# Fitting a helical minibinder to an actinomycete carrier domain

The surface this binder covers has two characters. One side is a polar rim of serines and acidic residues, and the other is an oily patch of leucine, isoleucine, valine, phenylalanine and methionine. Both belong to a carrier domain-containing protein from Actinomycetes, and a 76-residue minibinder lies across them, mainly with its fourth helix.

Target sequence: MWSHGGRRENGVPESNVLDEVVRLIVEVVGEDVLVGIEITPATTFSDDLGLESIEFVALADRLRERYGDKVDLVAFLGEMDIDQIMAMTVGRLVDHIEARPVVSTG

Starting binder: SEDEALEKAKEILYGFWDRIAKLIPEEEREEMKKIFEEFLEENPELLAKIYKEDPKKAEFYFALLFLKHIAQKKNQ

Predicted structure:
Amino acid sequence: MWSHGGRRENGVPESNVLDEVVRLIVEVVGEDVLVGIEITPATTFSDDLGLESIEFVALADRLRERYGDKVDLVAFLGEMDIDQIMAMTVGRLVDHIEARPVVSTG
Amino acid sequence: SEDEALEKAKEILYGFWDRIAKLIPEEEREEMKKIFEEFLEENPELLAKIYKEDPKKAEFYFALLFLKHIAQKKNQ
Repeated sequence: MWSHGGRRENGVPESNVLDEVVRLIVEVVGEDVLVGIEITPATTFSDDLGLESIEFVALADRLRERYGDKVDLVAFLGEMDIDQIMAMTVGRLVDHIEARPVVSTG
Repeated sequence: SEDEALEKAKEILYGFWDRIAKLIPEEEREEMKKIFEEFLEENPELLAKIYKEDPKKAEFYFALLFLKHIAQKKNQ
């Protein structure tokens, strides 16, 4: 069985969004801060990563550069209630990115 | 005390405002500052409660709650 794929595919390369989000988190906070920490979908930005607000803003900006304007984390926060924000996980962010419409910019 | 917690929360939020204000186009900055001050005035008991319960995480929570507040105002 052989599969054909054009180079003009609409999706992100076969690497998953989780891997990219993890990579960007490491870039923003630094590997030294993350020693002994494994980032999984269950990892929380607050309790587990101890992310500062400026680091979250930097992460949001890098995600927008990578995935386009559909990744609007201010609008994403606007859809969440306070309990969801306080308990926000890496997986919740990944789900938001993966749920974006399949369009030419994405 | 609750008064002290509110003062600490305001210090945190004004610090965050100072960092993001320069990212806001100059012509929008006054309107956005008004929205920021409304957020502070509408939520004093919540802000004090969050700071008292988790002062180490408060900065992160306050900033994200303000960003959420901005999103809600933009949709109106």

Every structure here is computed, and every gain, loss or tie is a computer's estimate rather than a measurement. Substitutions always refer to the binder. Each mutant is made from, and compared with, the running best, which is initially the starting design.

## 1. Ala63Arg

Ala63, in the fourth helix, rests against target Ser53. Arginine here is predicted to be very harmful, leaving no reliable model of the complex. The space beside the serine is probably too tight for a long, charged side chain.

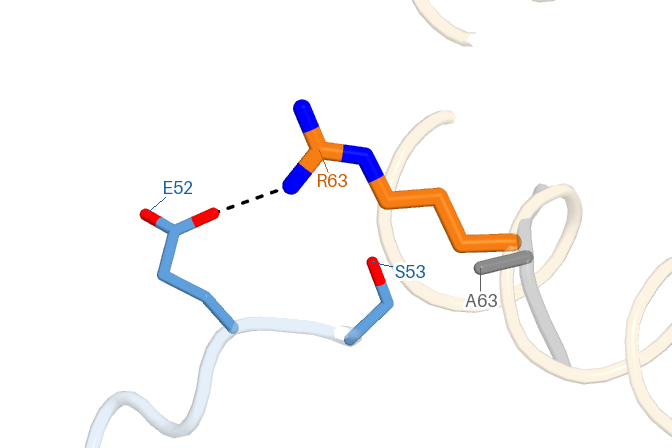
Ala63Arg beside target Glu52 and Ser53, with the old side chain gray, the new one orange and target residues blue. Only one of the repeated predictions is pictured each time, with dashes for its possible hydrogen bonds; the discussion ignores those that don't recur across predictions.

## 2. Glu59Arg/Lys68Pro

Glu59 hydrogen-bonds to the side chain and backbone of target Ser53. Lys68 lies along target Leu77, Gly78 and Ile85, and hydrogen-bonds to the backbone of Gly78 and Met80. The pair underperforms badly in silico, and its placement is uncertain. Helix-breaking proline is a natural suspect, though neither substitution is isolated.

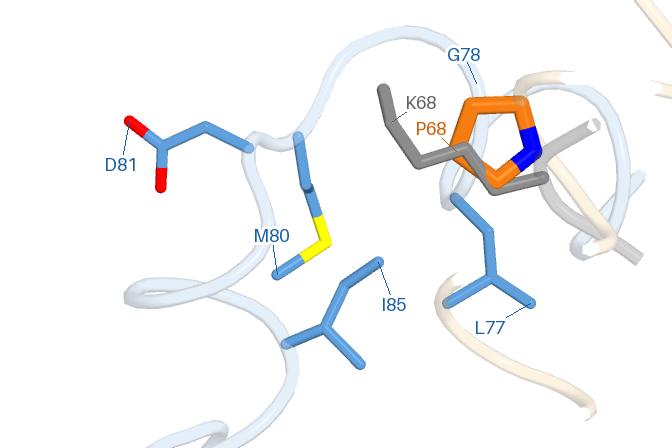
Lys68Pro, overlaid on the earlier pose, near target Leu77, Gly78, Met80 and Ile85.

## 3. Lys68Ile

Here only Lys68 changes, the residue that hydrogen-bonds to the backbone of target Gly78 and Met80. Isoleucine is expected to hurt greatly, and no trustworthy pose emerges. It keeps some of lysine's oily character but lacks the reach and the amino tip, which suggests that those features matter.

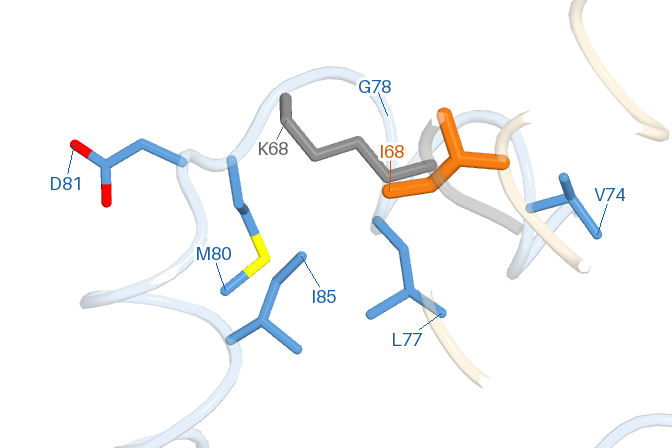
Lys68Ile among target Leu77, Gly78, Met80 and Ile85.

## 4. Leu67Ile/Lys68Glu

Leu67 touches target Leu77, next to the backbone that Lys68 grips. This mutant falls far behind in silico, with no dependable docking. Glutamate cannot donate lysine's hydrogen bonds, a plausible cause, although the isoleucine could contribute.

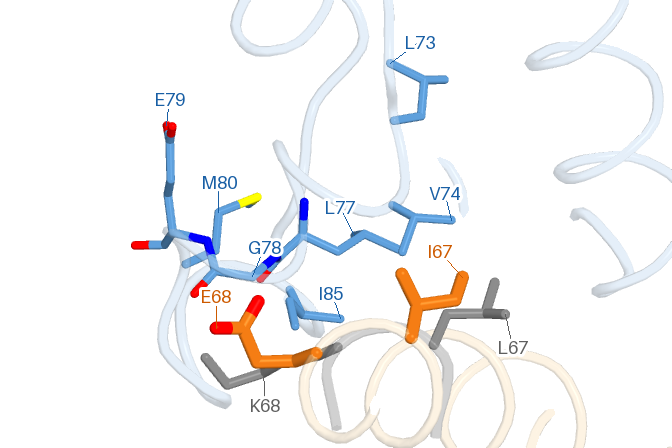
Leu67Ile/Lys68Glu, overlaid on the earlier pose, near target Val74, Leu77, Gly78 and Met80.

## 5. Arg19Lys/Leu65Ile

Arg19, in the first helix, leans on target Ile54, while Leu65, in the fourth, meets target Ile82. Together the substitutions are predicted to be helpful, and this mutant becomes the running best. Both new residues keep the same partners, so the contacts do not explain the gain or show which substitution earns it.

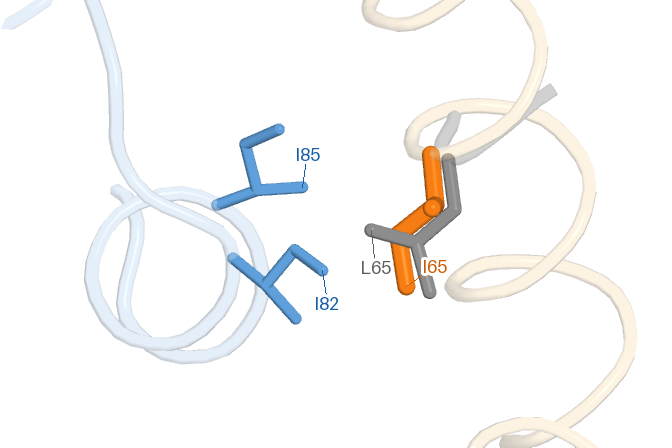
Leu65Ile beside target Ile82 and Ile85.

## 6. Glu59Leu/Phe60Asn

Glu59 bonds to target Ser53, and Phe60 nestles among target Phe45, Ser46, Leu51 and Phe56. The change is predicted to be severely harmful, and the binder cannot be placed with confidence. Small, polar asparagine probably leaves that largely hydrophobic pocket underfilled, while leucine gives up glutamate's side-chain hydrogen bonding.

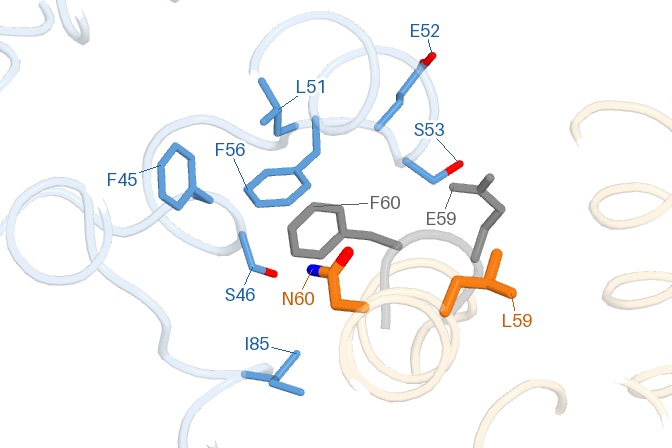
Glu59Leu/Phe60Asn, overlaid on the earlier pose, near target Phe45, Leu51, Ser53 and Phe56.

## 7. Tyr61Thr/Ala63Tyr

Tyr61 hydrogen-bonds to target Ser46 and touches target Met86, while Ala63 faces target Ser53. This combination is expected to hurt substantially and yields no convincing complex. A second bulky residue at 63 fits the idea of crowding, but the loss of Tyr61 may also count.

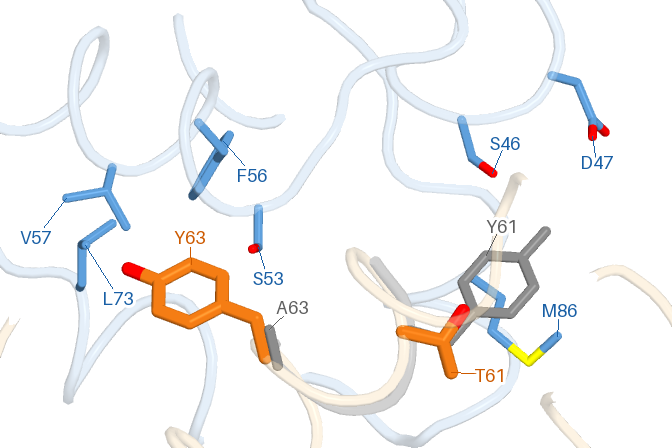
Tyr61Thr/Ala63Tyr with target Ser46, Ser53, Phe56 and Met86.

## 8. Leu46Phe/Leu64Val

Leu46, in the third helix, contacts target Ile82. Leu64 reaches into the oily patch between target Phe56, Leu77 and Ile85. The mutant underperforms by a wide margin in silico, its pose unresolved. Valine may be too short, or phenylalanine too large, so hydrophobicity alone seems insufficient.

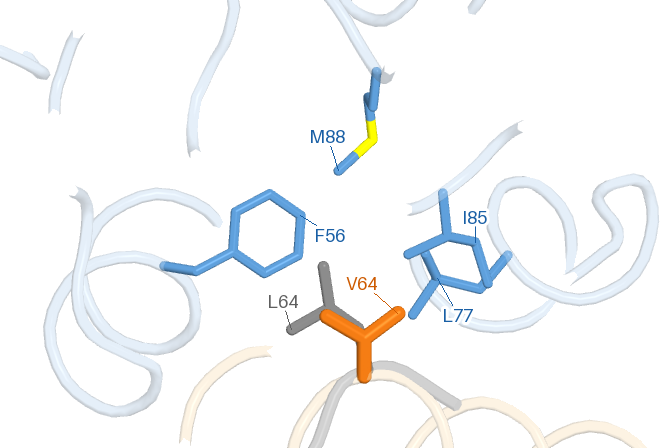
Leu64Val facing target Phe56, Leu77, Ile85 and Met88.

## 9. Tyr61Asn

Tyr61 spans target Ser46 and Met86, with a hydrogen bond to the serine. Asparagine is predicted to be harmful. It still touches Met86 but loses Ser46, and binder Ile70 slips off target Val74. New contacts from binder Leu64, Ile65 and Lys68 apparently do not compensate.

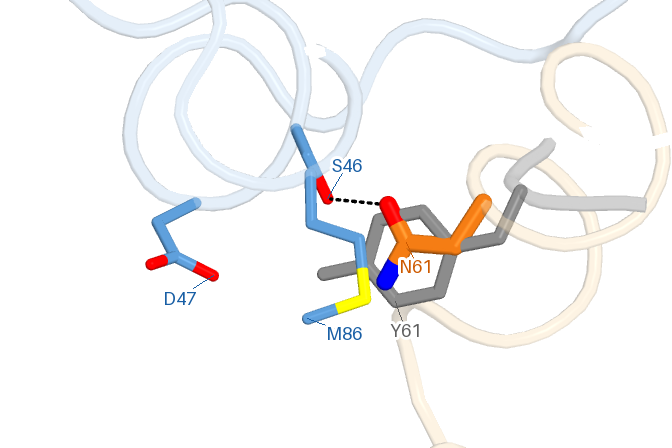
Tyr61Asn near target Ser46, Asp47 and Met86.

## 10. Lys57Phe/Phe60Thr

Lys57 lies against target Ser46 and Asp47 and hydrogen-bonds to the serine's backbone, while Phe60 fills the neighboring pocket. A large loss is predicted, with no credible bound arrangement. The mutant removes both a positive charge beside an aspartate and a well-enclosed ring, and either could be costly.

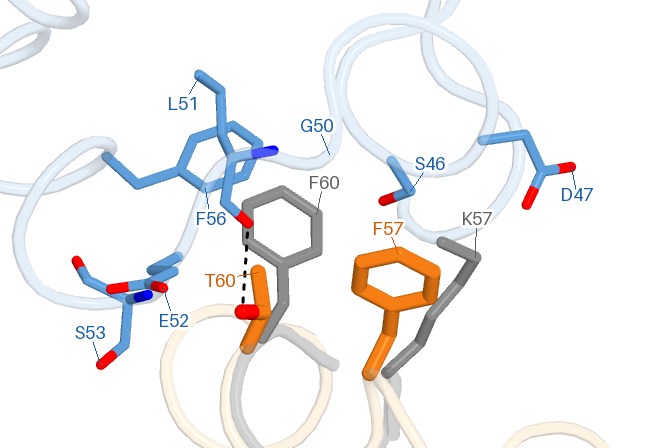
Lys57Phe/Phe60Thr near target Ser46, Asp47, Leu51 and Phe56.

## 11. Glu59Arg/Ala63Gly

Both old residues meet target Ser53, Glu59 through hydrogen bonds and Ala63 through simple contact. The pair outperforms the running best in silico and takes its place.

Arg59 now lies along target Glu52, and the binder backbone at 59, 60 and 63 hydrogen-bonds to Ser53. Binder Phe16 gains target Ile54, while Tyr61 lets go of target Ser46. Glycine may let the helix settle closer, and arginine may suit the acidic neighbor, but their shares cannot be separated.

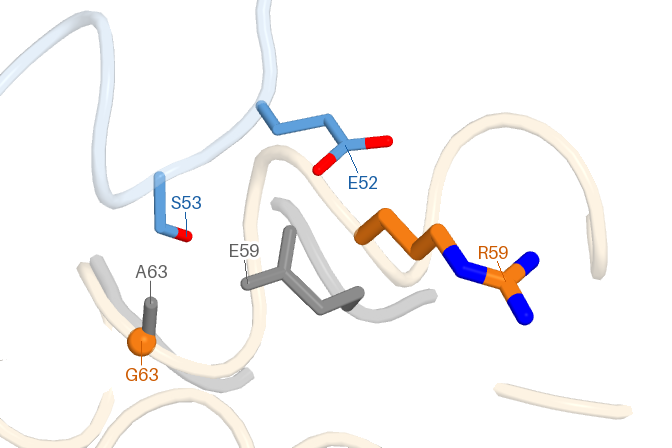
Glu59Arg/Ala63Gly beside target Glu52 and Ser53.

## 12. Arg59Phe/Phe62Met

Arg59 rests on target Glu52, and Phe62 only grazes target Ser53. Replacing both is predicted to be harmless but no improvement, so the running best stands. Phe59 keeps the Glu52 contact and the backbone bonds to Ser53, and Met62 remains peripheral. A positive charge at 59 therefore looks dispensable.

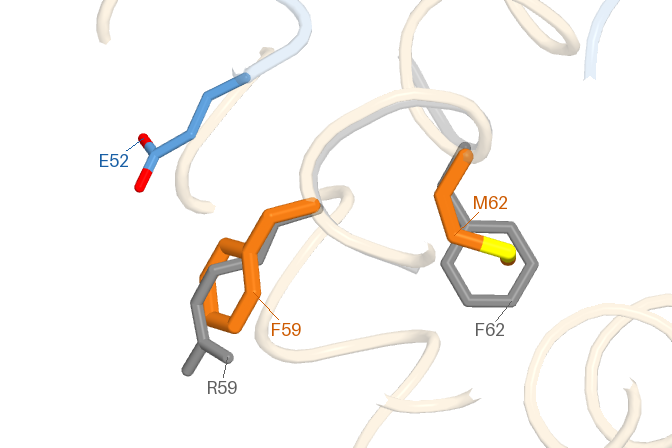
Arg59Phe/Phe62Met with target Glu52.

## 13. Tyr61Asn

This substitution returns on a different background, where Tyr61 touches only target Met86. Now it is expected to help, and it joins the running best. Asn61 keeps Met86, and binder Lys68 gains target Ile82. Unlike in mutant 9, tyrosine has no bond to target Ser46 left to lose, which may explain the reversal, though the source of the gain is less clear.

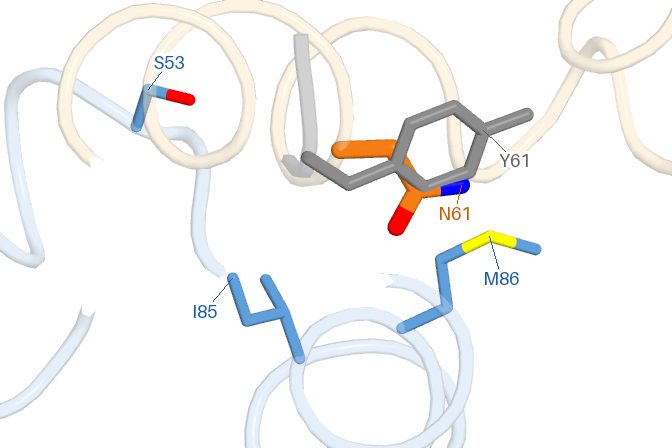
Tyr61Asn near target Ser53, Ile85 and Met86.

## 14. Lys33Tyr/Lys56Arg

Neither Lys33, in the second helix, nor Lys56, in the fourth, has a steady target contact. The mutant underperforms heavily in silico. Arg56 reaches target Gly50, and binder Lys49 forms a salt bridge with target Asp83. However, in the first helix, Phe16 loses target Ser53 and Val57, and Lys19 loses target Ile54. The binder seems to shift at that helix's expense.

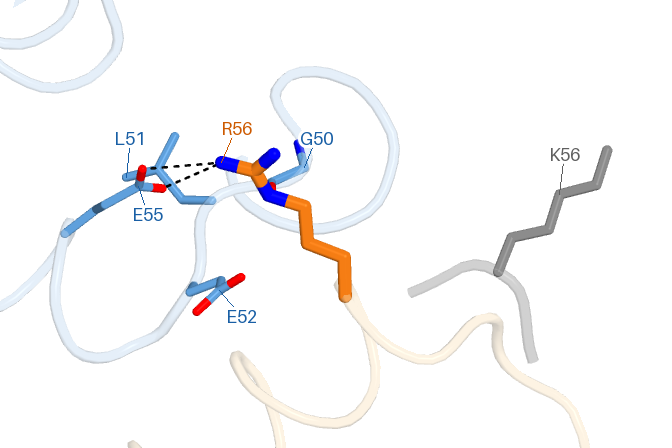
Lys56Arg, with the old binder overlaid on the new pose, near target Gly50, Leu51, Glu52 and Glu55.

## 15. Ala21Arg

Ala21 sits in the first helix without a lasting target contact. Arginine is predicted to make no real difference and is not kept. It finds no partner either, as would be expected away from the interface.

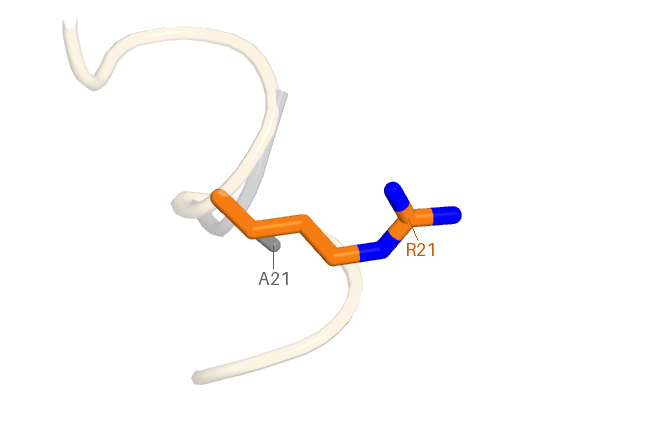
Ala21Arg, with no target residue close enough to draw.

## 16. Leu67Met/Lys68Glu

Leu67 touches target Leu73 and Leu77. Lys68 contacts target Leu77, Asp81, Ile82 and Ile85 and hydrogen-bonds to the Met80 backbone. These substitutions are expected to hurt. Met67 keeps both leucines, but Glu68 retains only Leu77 and Ile85. The lost hydrogen bond and a negative charge near Asp81 are likely costs.

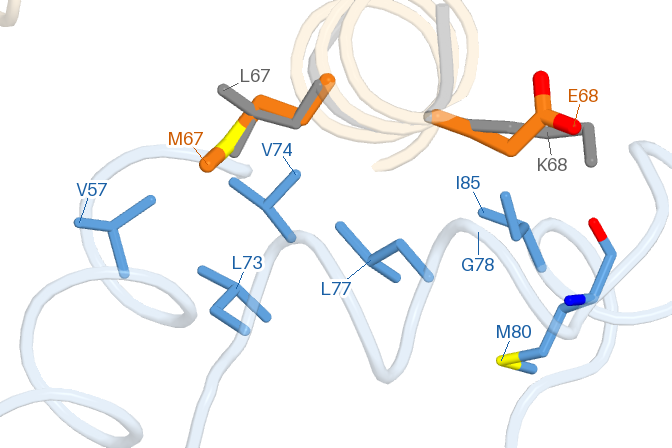
Leu67Met/Lys68Glu among target Leu73, Leu77, Met80 and Ile85.

## 17. Leu67Ile

Leu67, against target Leu73 and Leu77, now changes alone. Isoleucine performs about equally in silico, so leucine stays. Ile67 holds both partners and adds target Val74. This tolerance points to Lys68Glu as the main problem in mutant 4, although the background differs.

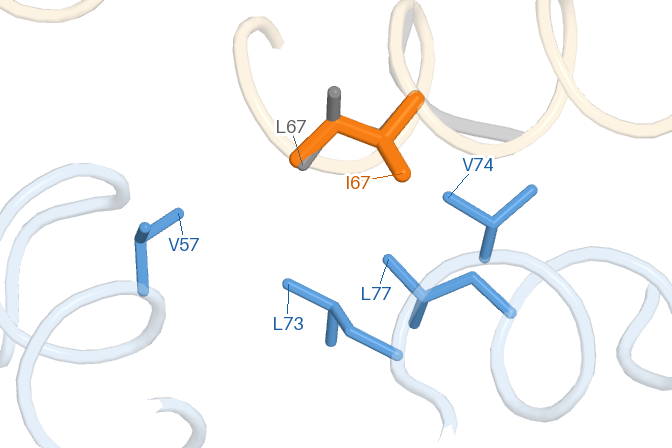
Leu67Ile near target Val57, Leu73, Val74 and Leu77.

## 18. Arg59Gly

Arg59 covers target Glu52 while its backbone bonds to target Ser53. Glycine is predicted to be harmful. The backbone bonds survive, but both position 59 and binder Phe60 lose Glu52. Since phenylalanine is tolerated in mutant 12, the missing ingredient is probably side-chain bulk or helix stability rather than charge.

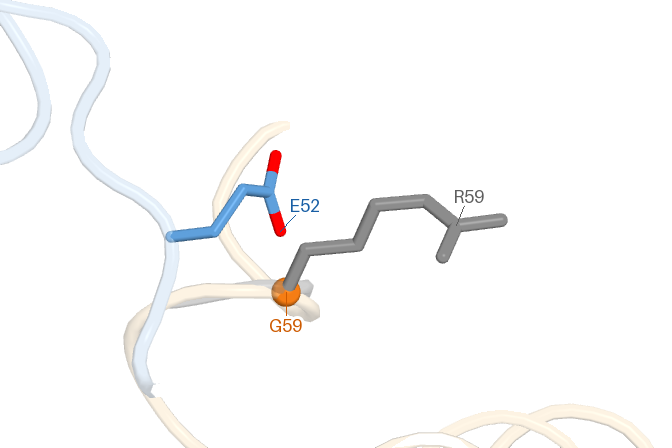
Arg59Gly beside target Glu52.

## What this target wants from a binder

The best design is mutant 13, carrying Arg19Lys/Glu59Arg/Tyr61Asn/Ala63Gly/Leu65Ile. It far outperforms the starting design in silico, with a confidently modelled interface.

Final binder: SEDEALEKAKEILYGFWDKIAKLIPEEEREEMKKIFEEFLEENPELLAKIYKEDPKKARFNFGLIFLKHIAQKKNQ

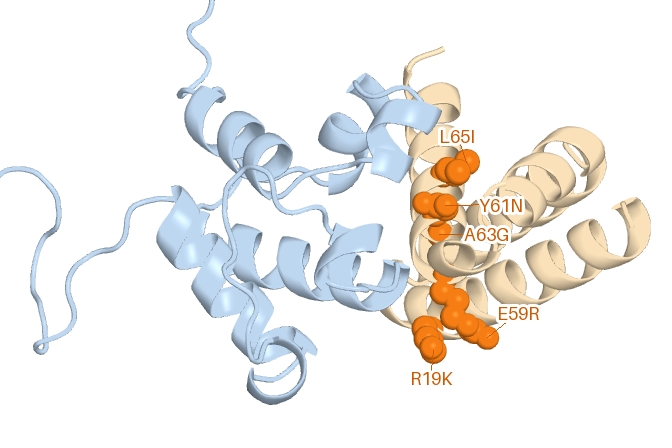
The final complex, with the target pale blue, the binder pale orange and side chains that differ from the start as orange spheres.

The predictions favor a fourth helix that hugs target Ser53 through backbone hydrogen bonds, with glycine at 63 and a sizeable side chain at 59 over target Glu52. Binder Phe60 fills the pocket by target Phe45, Leu51 and Phe56, and Leu64 bridges target Phe56, Leu77 and Ile85. Both look worth keeping, though each is changed only in double mutants. Position 67 accepts leucine or isoleucine, and binder Leu46 and Ile65 cover target Ile82.

Lysines flank this core, with Lys57 forming a salt bridge to target Asp47 and Lys68 bonding to the target backbone at Met80. Asparagine at 61 is favored only in the later design, where tyrosine no longer bonds to target Ser46.

The predictions argue against bulk at 63, glycine at 59, shrinking 60 or 64, replacing Lys68, and changes that draw binder Phe16 and Lys19 away from the target.